Fitting a minibinder to the surface of YeiL

Greasy side chains sit beside charged ones at this site on YeiL, a DNA-binding transcriptional activator from Bacillaceae. The chemical problem is to cover the greasy patches without cutting polar groups off from water and leaving them unpaired. The binder has 73 residues, arranged as two helices joined by a loop.

Target sequence: MKNIQDEKLLQTTLQKYKLDKIVDLEKKPPFSLQYYDANEVILHEGTELESLLFLVDGKVKVTSSVATGKSLLLRFVQPFSIIGDIELIRNVSVQSQIKAVEKSLLIGLPRDYVRKTRIRSPFSECVRFSYTWDFKILTTSLLLPS

Starting binder sequence: SDRERLKRMLREIYRAERAYFDARMQLYKIYGNPKDEEDGKEIERLFDEIERLFNLIIRLKADFVDFYEEVNQ

A model of the two together, with the target as the first chain:
């Protein structure tokens, strides 16, 4: 992970995804811009979440451990997406590994800041929860002759 | 048939994932600005539902993979 010191890129990105509908920008939230290379792990399952994350460029995949010890691909996630929201609000450990599939840019907002301030309800065309591609990918990959 | 069972399992996974993301969207509609005590109760219900669906999705996908591997031995 590399923190990027680029205030213009940060402000342009905040405006593009209308983060003023999620967080009160007048309070000057301590955003960070974080860059991840392909195959870099962003969140490790079972660790403490340190920041609420917003995927703003690139693509990540979500995997989870199951009782048998296997690793299970849950979904791919594309911009714009919120990562770690449930863990942070419910005060639980990271429930799934988050890994960059390609070069990815994230905005981070420190856990302590988010807990002191209630994030606004993000809406409509600004926030997209991608459906997992695994319905199509899983069918194609797992049902192909081996 | 095994193929028909795999298709049913995939449809069940899809429905569970839709429900999970729909619950998250509903949560975000009220979380940042709850109007009253009923919104507070709904927030708690939605968190519990999201947690339930998260665990259900993991179980359903694990079952699918296990069955797929069984029929392709």
């Amino acid at each position: 992970m590399k923190n990027i010191q680029d205030e213009k890129l940060l402000q342009t990105t905040l405006q593009k995804y209308k983060l003023d509908k999620i967080v009160d920008l007048e309070k000057k939230p301590p955003f960070s811009l974080q860059y991840y290379d392909a195959n870099e792990v962003i969140l490790h399952e079972g660790t403490e979440l340190e920041s609420l994350l917003f995927l703003v460029d690139g693509k990540v995949k979500v995997t989870s451990s199951v009782a048998t010890g296997k690793s299970l691909l849950l979904r791919f996630v594309q911009p714009f997406s919120i990562i770690g929201d449930i863990e942070l609000i419910r005060n639980v450990s990271v429930q799934s590994q988050i890994k960059a599939v390609e070069k990815s840019l994230l905005i981070g907002l420190p856990r302590d800041y988010v807990r002191k301030t209630r994030i606004r309800s993000p809406f409509s065309e600004c926030v997209r929860f991608s459906y997992t591609w695994d319905f199509k990918i899983l069918t194609t990959s797992l049902l192909l002759p081996s | 048939s095994d193929r028909e069972r795999l298709k049913r399992m995939l449809r069940e996974i899809y429905r569970a994932e839709r429900a999970y993301f729909d619950a998250r969207m509903q949560l975000y509609k009220i979380y940042g600005n709850p109007k009253d005590e009923e919104d507070g109760k709904e927030i708690e219900r939605l968190f519990d539902e999201i947690e339930r669906l998260f665990n259900l999705i993991i179980r359903l996908k694990a079952d699918f993979v296990d069955f797929y591997e069984e029929v392709n031995q």

Nothing here is measured in a lab: the structures and the effects of the edits are all computed predictions. Each step edits the current lead, the best design so far, and its edits carry forward only if the result is better.

Problem 1. What happens when the starting binder changes glutamate 17 to tyrosine in helix 1 and lysine 61 to glutamate in helix 2?

Solution. Computed binding goes down sharply. Originally, Glu17 forms a salt bridge with target Arg75, while Lys61 lies against target Leu72 and Leu74 and hydrogen-bonds to the latter's backbone. Neither replacement offers the same chemistry, but the variant cannot be placed reliably, so its contacts are unknown.

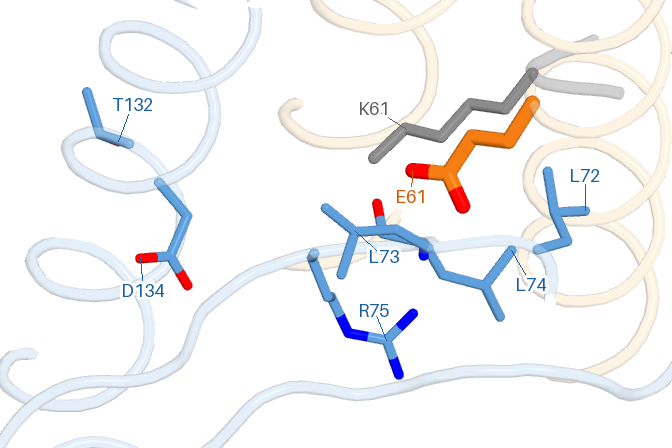
Lysine 61 to glutamate near target Leu72, Leu74 and Arg75, with the old side chain gray, the new one orange and target residues blue. Each close-up shows one of several predicted models, with close polar atoms joined by dashes; the text counts only contacts that most of the models share.

Problem 2. What follows from lysine 29 to glutamate in helix 1 and glycine 32 to proline in the loop?

Solution. Computed binding holds about level, and the start remains the current lead. Lys29 only grazes target Ser121, whereas Glu29 pairs with target Arg128. Proline, like glycine, merely brushes the target loop from Arg118 to Ser121. The added salt bridge brings no evident net gain.

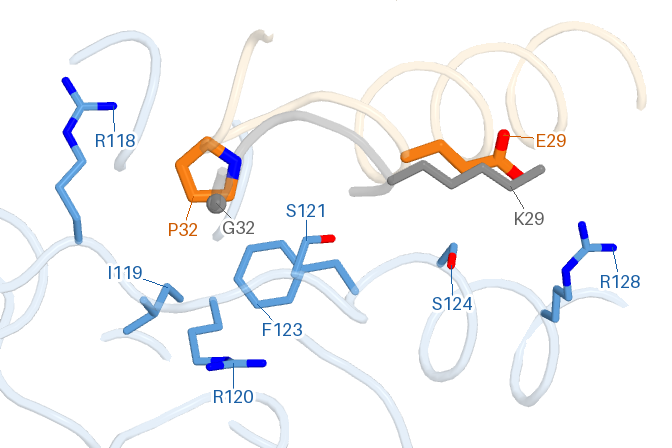
Glycine 32 to proline and lysine 29 to glutamate, near target Arg118, Ser121 and Arg128.

Problem 3. How does the binder fare with leucine 10 to phenylalanine in helix 1 and alanine 62 to glycine in helix 2?

Solution. It is a poorer predicted binder. The pose shifts, and position 10 trades target Phe135 and Thr139 for Leu142. Position 62 has little contact either way, though glycine may loosen its helix.

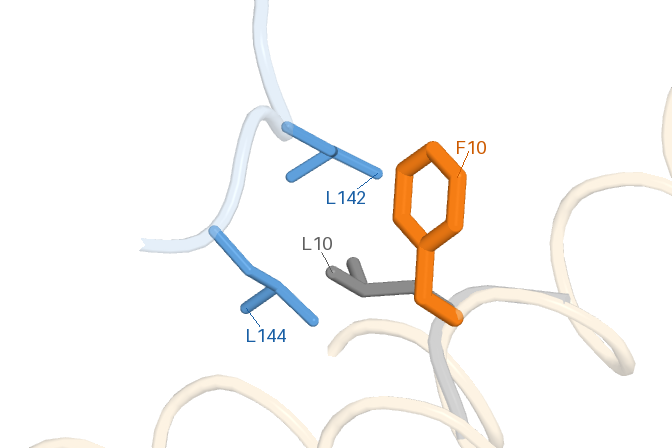
Leucine 10 to phenylalanine near target Leu142 and Leu144, with the old binder overlaid on the new pose.

Problem 4. What comes of glycine 40 to glutamate and glutamate 51 to glutamine, both in helix 2?

Solution. Computed binding goes up greatly, and this becomes the current lead. Glu40 makes a salt bridge to target Arg118, where glycine has no lasting contact. Gln51 hydrogen-bonds to target Gln95, whereas Glu51 only skims target Arg90. Both edits give a polar target group a partner, so either or both may explain the gain.

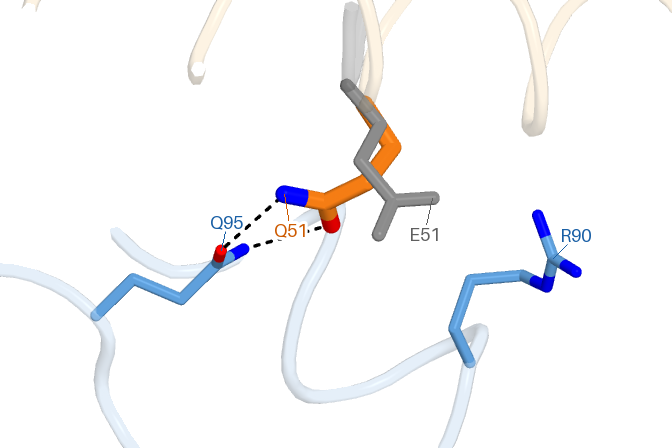
Glutamate 51 to glutamine beside target Arg90 and Gln95.

Problem 5. What is the effect of arginine 3 to leucine in helix 1 and phenylalanine 47 to tyrosine in helix 2?

Solution. Computed binding goes down. Position 3 loses its faint contact with target Leu142 and Leu143. Tyr47 keeps target Ile89 and Arg90 but loses Ile86, perhaps because a hydroxyl suits that greasy spot poorly.

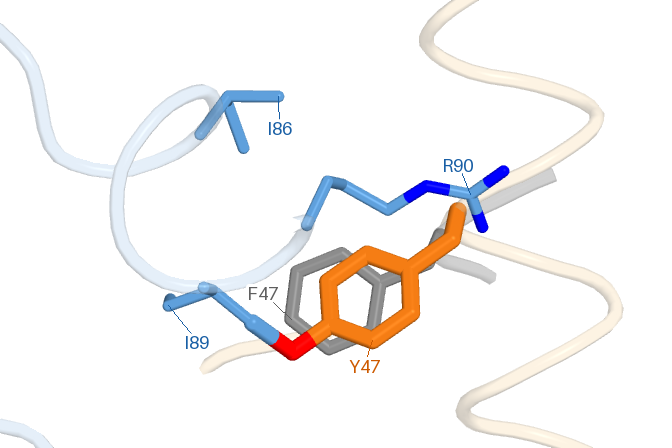
Phenylalanine 47 to tyrosine beside target Ile86, Ile89 and Arg90.

Problem 6. What if helix 2 takes glutamine 51 to asparagine and phenylalanine 54 to valine?

Solution. The result is a far poorer predicted binder. Gln51 and Phe54 both meet target Gln95, by hydrogen bonding and packing respectively. Neither replacement holds a contact, probably because both are too short.

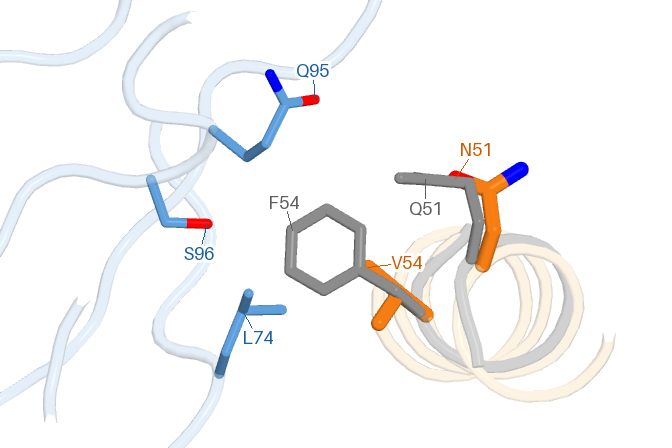
Phenylalanine 54 to valine and glutamine 51 to asparagine, near target Leu74, Gln95 and Ser96.

Problem 7. How do phenylalanine 21 to tryptophan and tyrosine 28 to leucine, both in helix 1, play out?

Solution. Computed binding goes down steeply. Trp21 reaches target Arg75 and Tyr131, where the current lead's Phe21 has no regular partner. Leu28, however, rests on target Val127, giving up tyrosine's hydrogen bond to Asp85 and its packing against Ile119, Ser121, Pro122 and Phe123. That loss plausibly outweighs the new contacts.

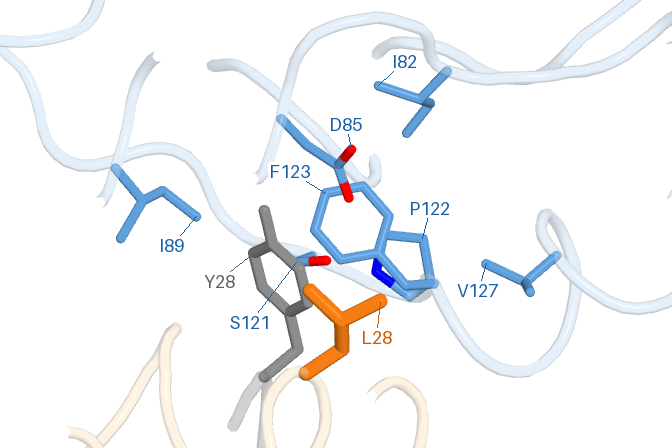
Tyrosine 28 to leucine near target Asp85, Pro122, Phe123 and Val127.

Problem 8. What results from phenylalanine 21 to asparagine, with tyrosine 31 to tryptophan in the loop?

Solution. This step gives a poorer predicted binder. Asn21 picks up target Tyr131, and Trp31 keeps tyrosine's contacts with target Ile89 and Arg118 while adding Ile119. The cost may lie in helix 2, where Phe47 leaves target Ile86 and Ile58 leaves target Ser64.

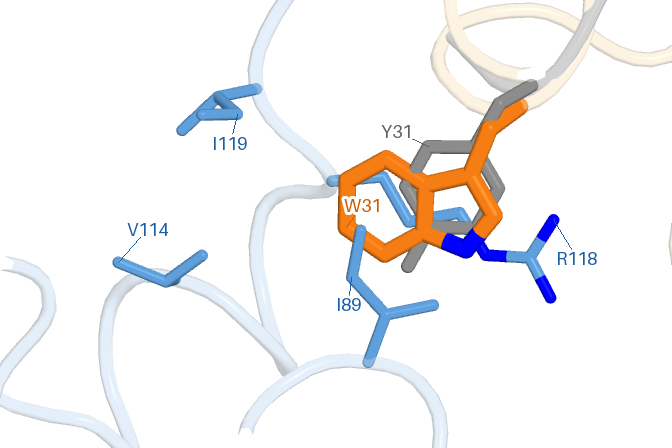
Tyrosine 31 to tryptophan beside target Ile89, Arg118 and Ile119.

Problem 9. What if tyrosine 31 to tryptophan comes with leucine 10 to phenylalanine?

Solution. Computed binding goes down. Phe10 settles against target Leu138 and Thr139, where leucine makes only glancing contact. Trp31 preserves tyrosine's contacts, but binder Tyr28 loses target Phe123. The added bulk may disturb the fit elsewhere.

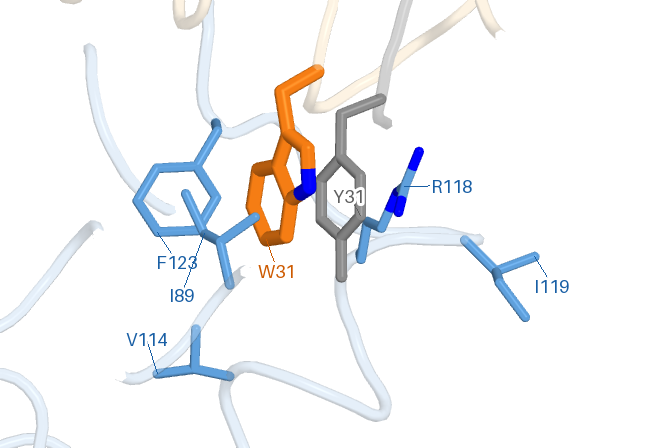
Tyrosine 31 to tryptophan near target Ile89, Arg118 and Phe123.

Problem 10. How does the binder respond to glycine 32 to proline and phenylalanine 47 to leucine?

Solution. It is a better predicted binder, and both edits join the current lead. Pro32 now nestles against target Ile119 and Arg120, in a loop that glycine only brushes. Leu47 gives up target Ile86, keeps Ile89 and Arg90, and adds a hydrogen bond from its own backbone to Arg90. Binder Phe21 also gains target Phe123, and binder Gln51 gains target Arg90. A stiffer loop and a smaller greasy side chain may seat the binder more closely, but neither edit is tested alone.

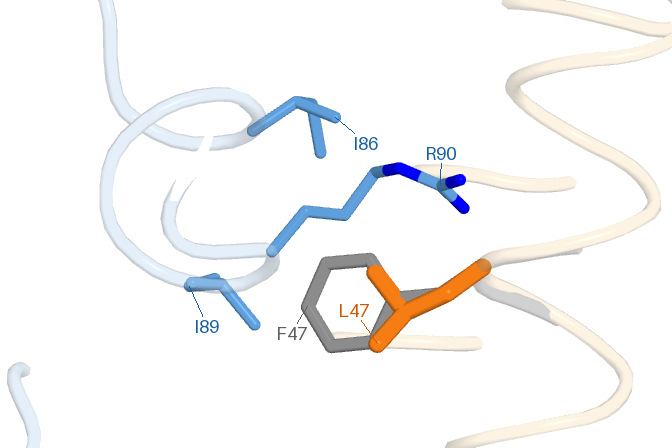
Phenylalanine 47 to leucine beside target Ile86, Ile89 and Arg90.

Problem 11. What follows from tyrosine 31 to lysine and phenylalanine 54 to alanine?

Solution. Computed binding goes down. Tyr31 leans on target Ile89 and Arg118 and bonds to Arg118 through its own backbone, whereas Lys31 scarcely reaches target Ser121. Ala54 loses target Gln95, and the binder shifts, suggesting that one or both rings help position it.

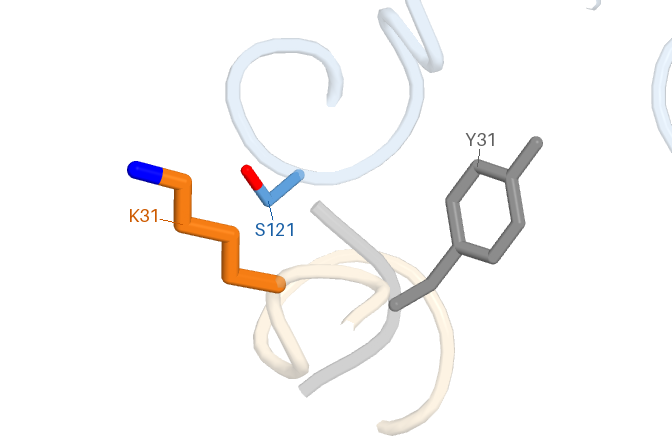
Tyrosine 31 to lysine near target Ser121, with the old binder overlaid on the new pose.

Problem 12. What happens with arginine 18 to lysine and arginine 24 to lysine in helix 1?

Solution. The predicted binder is poorer, despite unchanged charges. Position 18 loses target Phe129. Lys24 retains the salt bridge to target Asp85 and contact with Ile86, but swaps Phe123 for Tyr131. Arginine's broad, flat tip may suit these phenylalanine rings better.

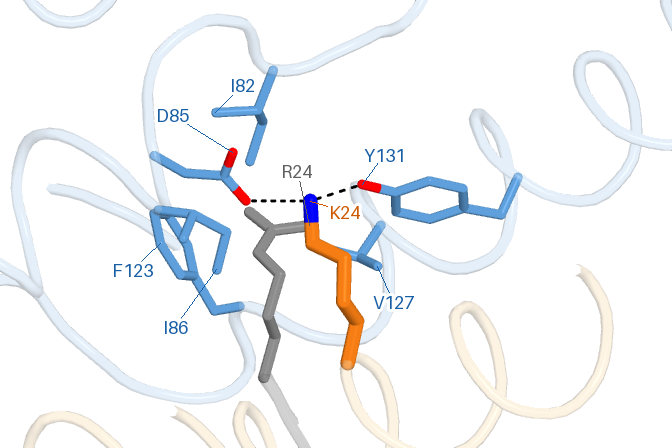
Arginine 24 to lysine near target Asp85, Ile86, Phe123 and Tyr131.

Problem 13. What comes of tyrosine 28 to glutamine and phenylalanine 54 to glutamine?

Solution. Computed binding goes down by a wide margin. In a shifted pose, Gln28 still bonds to target Asp85 and touches Phe123, but exchanges Ile119, Ser121 and Pro122 for Phe129. Gln54 leaves target Gln95 to bond with Arg75. Hydrogen bonds apparently cannot replace the rings' packing.

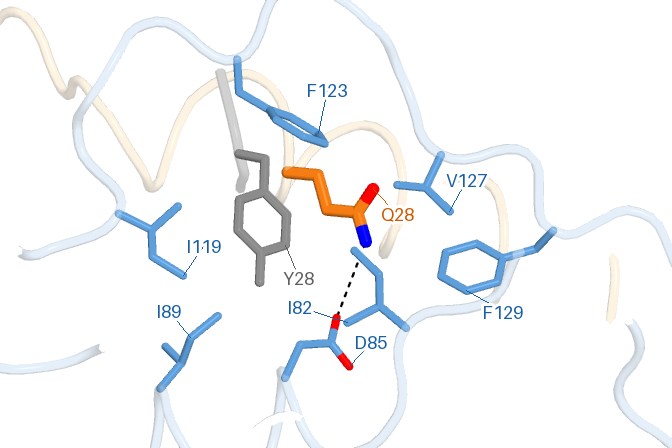
Tyrosine 28 to glutamine near target Asp85, Ile119, Phe123 and Phe129.

Problem 14. What is the effect of arginine 24 to tyrosine, with isoleucine 58 to lysine in helix 2?

Solution. Computed binding is essentially unchanged, so the current lead stays. Tyr24 replaces the salt bridge to target Asp85 with a hydrogen bond and keeps Ile86 and Phe123. Lys58 loses target Leu74 but adds a hydrogen bond to Ser64. Position 24 may not need a charge if it supplies both a donor and a flat surface.

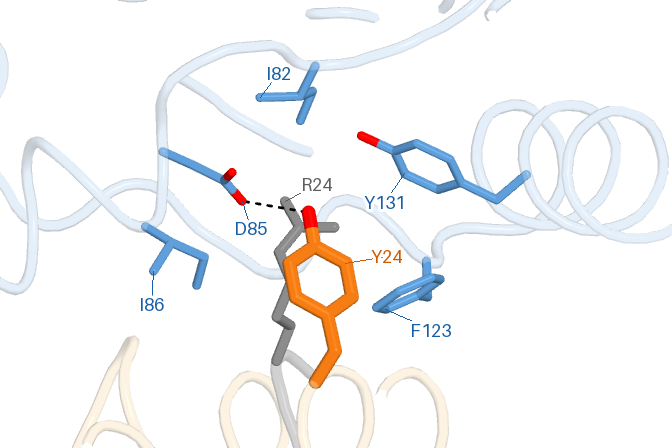
Arginine 24 to tyrosine beside target Asp85, Ile86 and Phe123.

Problem 15. How do glutamate 17 to valine and tyrosine 31 to glutamine fare?

Solution. They make a much poorer predicted binder. Position 17 moves from target Phe129 and Tyr131 to Phe135 and Leu138, while Gln31 keeps target Ile89 but loses Arg118. The altered pose puts binder Arg24 near target Arg75, where the like charges probably repel.

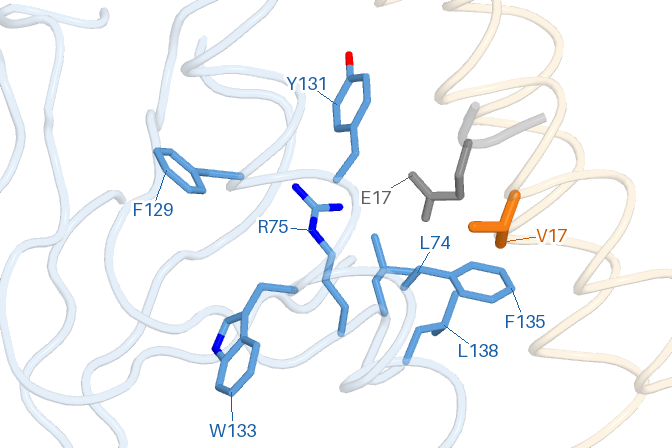
Glutamate 17 to valine near target Phe129, Tyr131, Phe135 and Leu138.

Problem 16. What if helix 1 takes phenylalanine 21 to valine and arginine 24 to isoleucine?

Solution. Computed binding goes down heavily. In the current lead, Phe21 spans target Phe123, Val127, Arg128 and Phe129, but Val21 meets only Tyr131. Ile24 lies on target Val127 and Tyr131 and cannot pair with Asp85. Lost ring coverage and the lost polar partner may both matter.

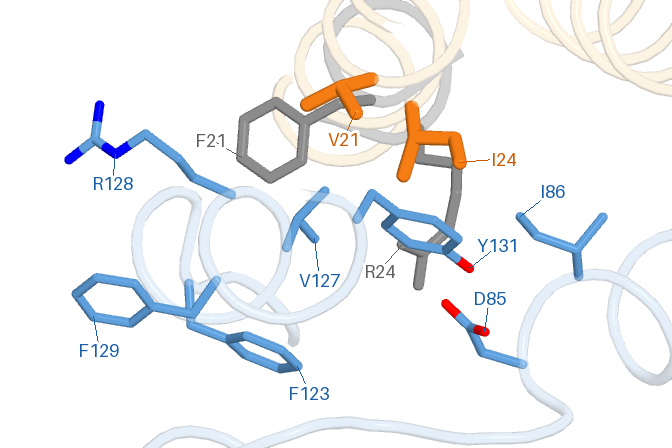
Phenylalanine 21 to valine and arginine 24 to isoleucine, near target Asp85, Phe123, Val127 and Tyr131.

Problem 17. What results from leucine 10 to tyrosine, with phenylalanine 64 to leucine in helix 2?

Solution. A poorer predicted binder results. Tyr10 engages target Trp133 and Phe135, where leucine just skims Leu138, and position 64 moves from target Leu138 to Phe135. Losses elsewhere may explain the decline: binder Phe21 parts from target Phe123 and Val127, and binder Tyr28 from target Ile119.

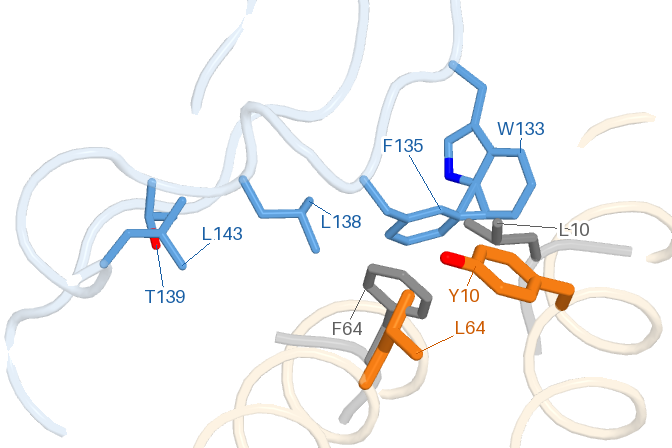
Phenylalanine 64 to leucine and leucine 10 to tyrosine, near target Trp133, Phe135 and Leu138.

Problem 18. How does the binder respond to glutamate 17 to leucine and proline 32 to tyrosine?

Solution. Computed binding goes far down. Leu17 loses target Phe129 and Tyr131 and only grazes Leu138. Tyr32 keeps target Ile119 but trades Arg120 for Ser121 and Pro122. Binder Arg24 leaves target Phe123 and nears Arg75, so repulsion may compound the lost packing.

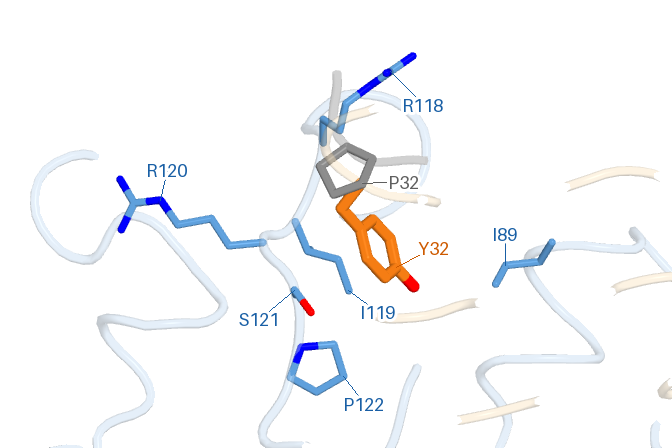
Proline 32 to tyrosine beside target Ile119, Arg120, Ser121 and Pro122.

Problem 19. What happens with tyrosine 31 to glutamine and lysine 61 to arginine?

Solution. This is a far poorer predicted binder. Gln31 again keeps target Ile89 and loses Arg118. Arg61 retains the bond to target Leu74's backbone but packs against that residue instead of Leu72 and Trp133. Binder Phe21 and Arg24 both lose target Phe123, suggesting a disturbance that spreads beyond the edited positions.

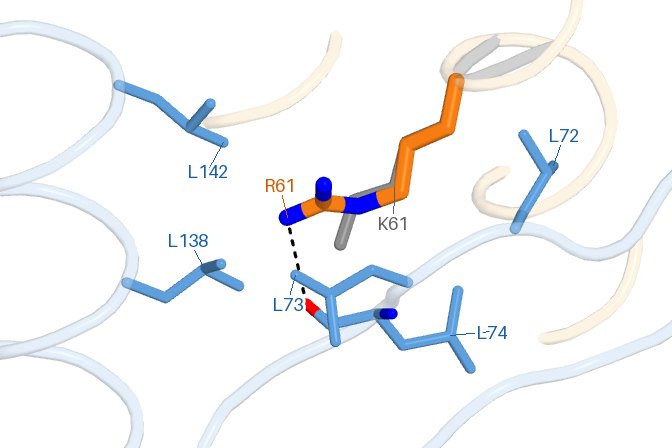
Lysine 61 to arginine near target Leu72 and Leu74, with the old binder overlaid on the new pose.

The best design overall comes from step 10. It carries glycine 32 to proline, glycine 40 to glutamate, phenylalanine 47 to leucine and glutamate 51 to glutamine. It is a far better predicted binder than the start, with a confidently modelled interface.

Final binder sequence: SDRERLKRMLREIYRAERAYFDARMQLYKIYPNPKDEEDEKEIERLLDEIQRLFNLIIRLKADFVDFYEEVNQ

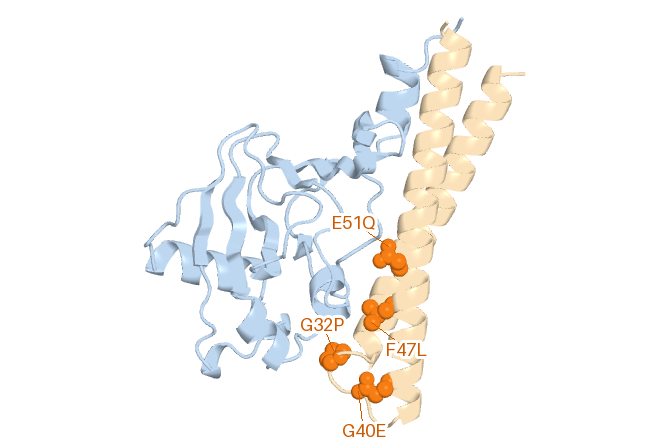
The whole final complex, with the target pale blue, the binder pale orange and side chains that differ from the start as orange spheres.

Because the edits come in pairs, preferences at single positions remain inferences. On binder helix 1, the predictions favor broad side chains against the target's aromatic loop: phenylalanine at 21, tyrosine at 28, and arginine or possibly tyrosine at 24. Positions 24 and 28 also supply polar partners for target Asp85, while binder Glu17 lies along target Phe129 and Tyr131. In the binder's loop, they favor Tyr31 and Pro32 against target Arg118 to Arg120.

On helix 2, the predictions favor an acid at 40 for target Arg118, leucine at 47 for target Ile89 and Arg90, and glutamine at 51 with phenylalanine at 54 to reach target Gln95. Lysine at 61 ties the binder to the backbone of target Leu74. They disfavor shortening the side chains at 21, 28, 31, 51 and 54, adding bulky rings at 10, replacing Glu17 with a greasy residue, and any change that brings binder Arg24 close to target Arg75.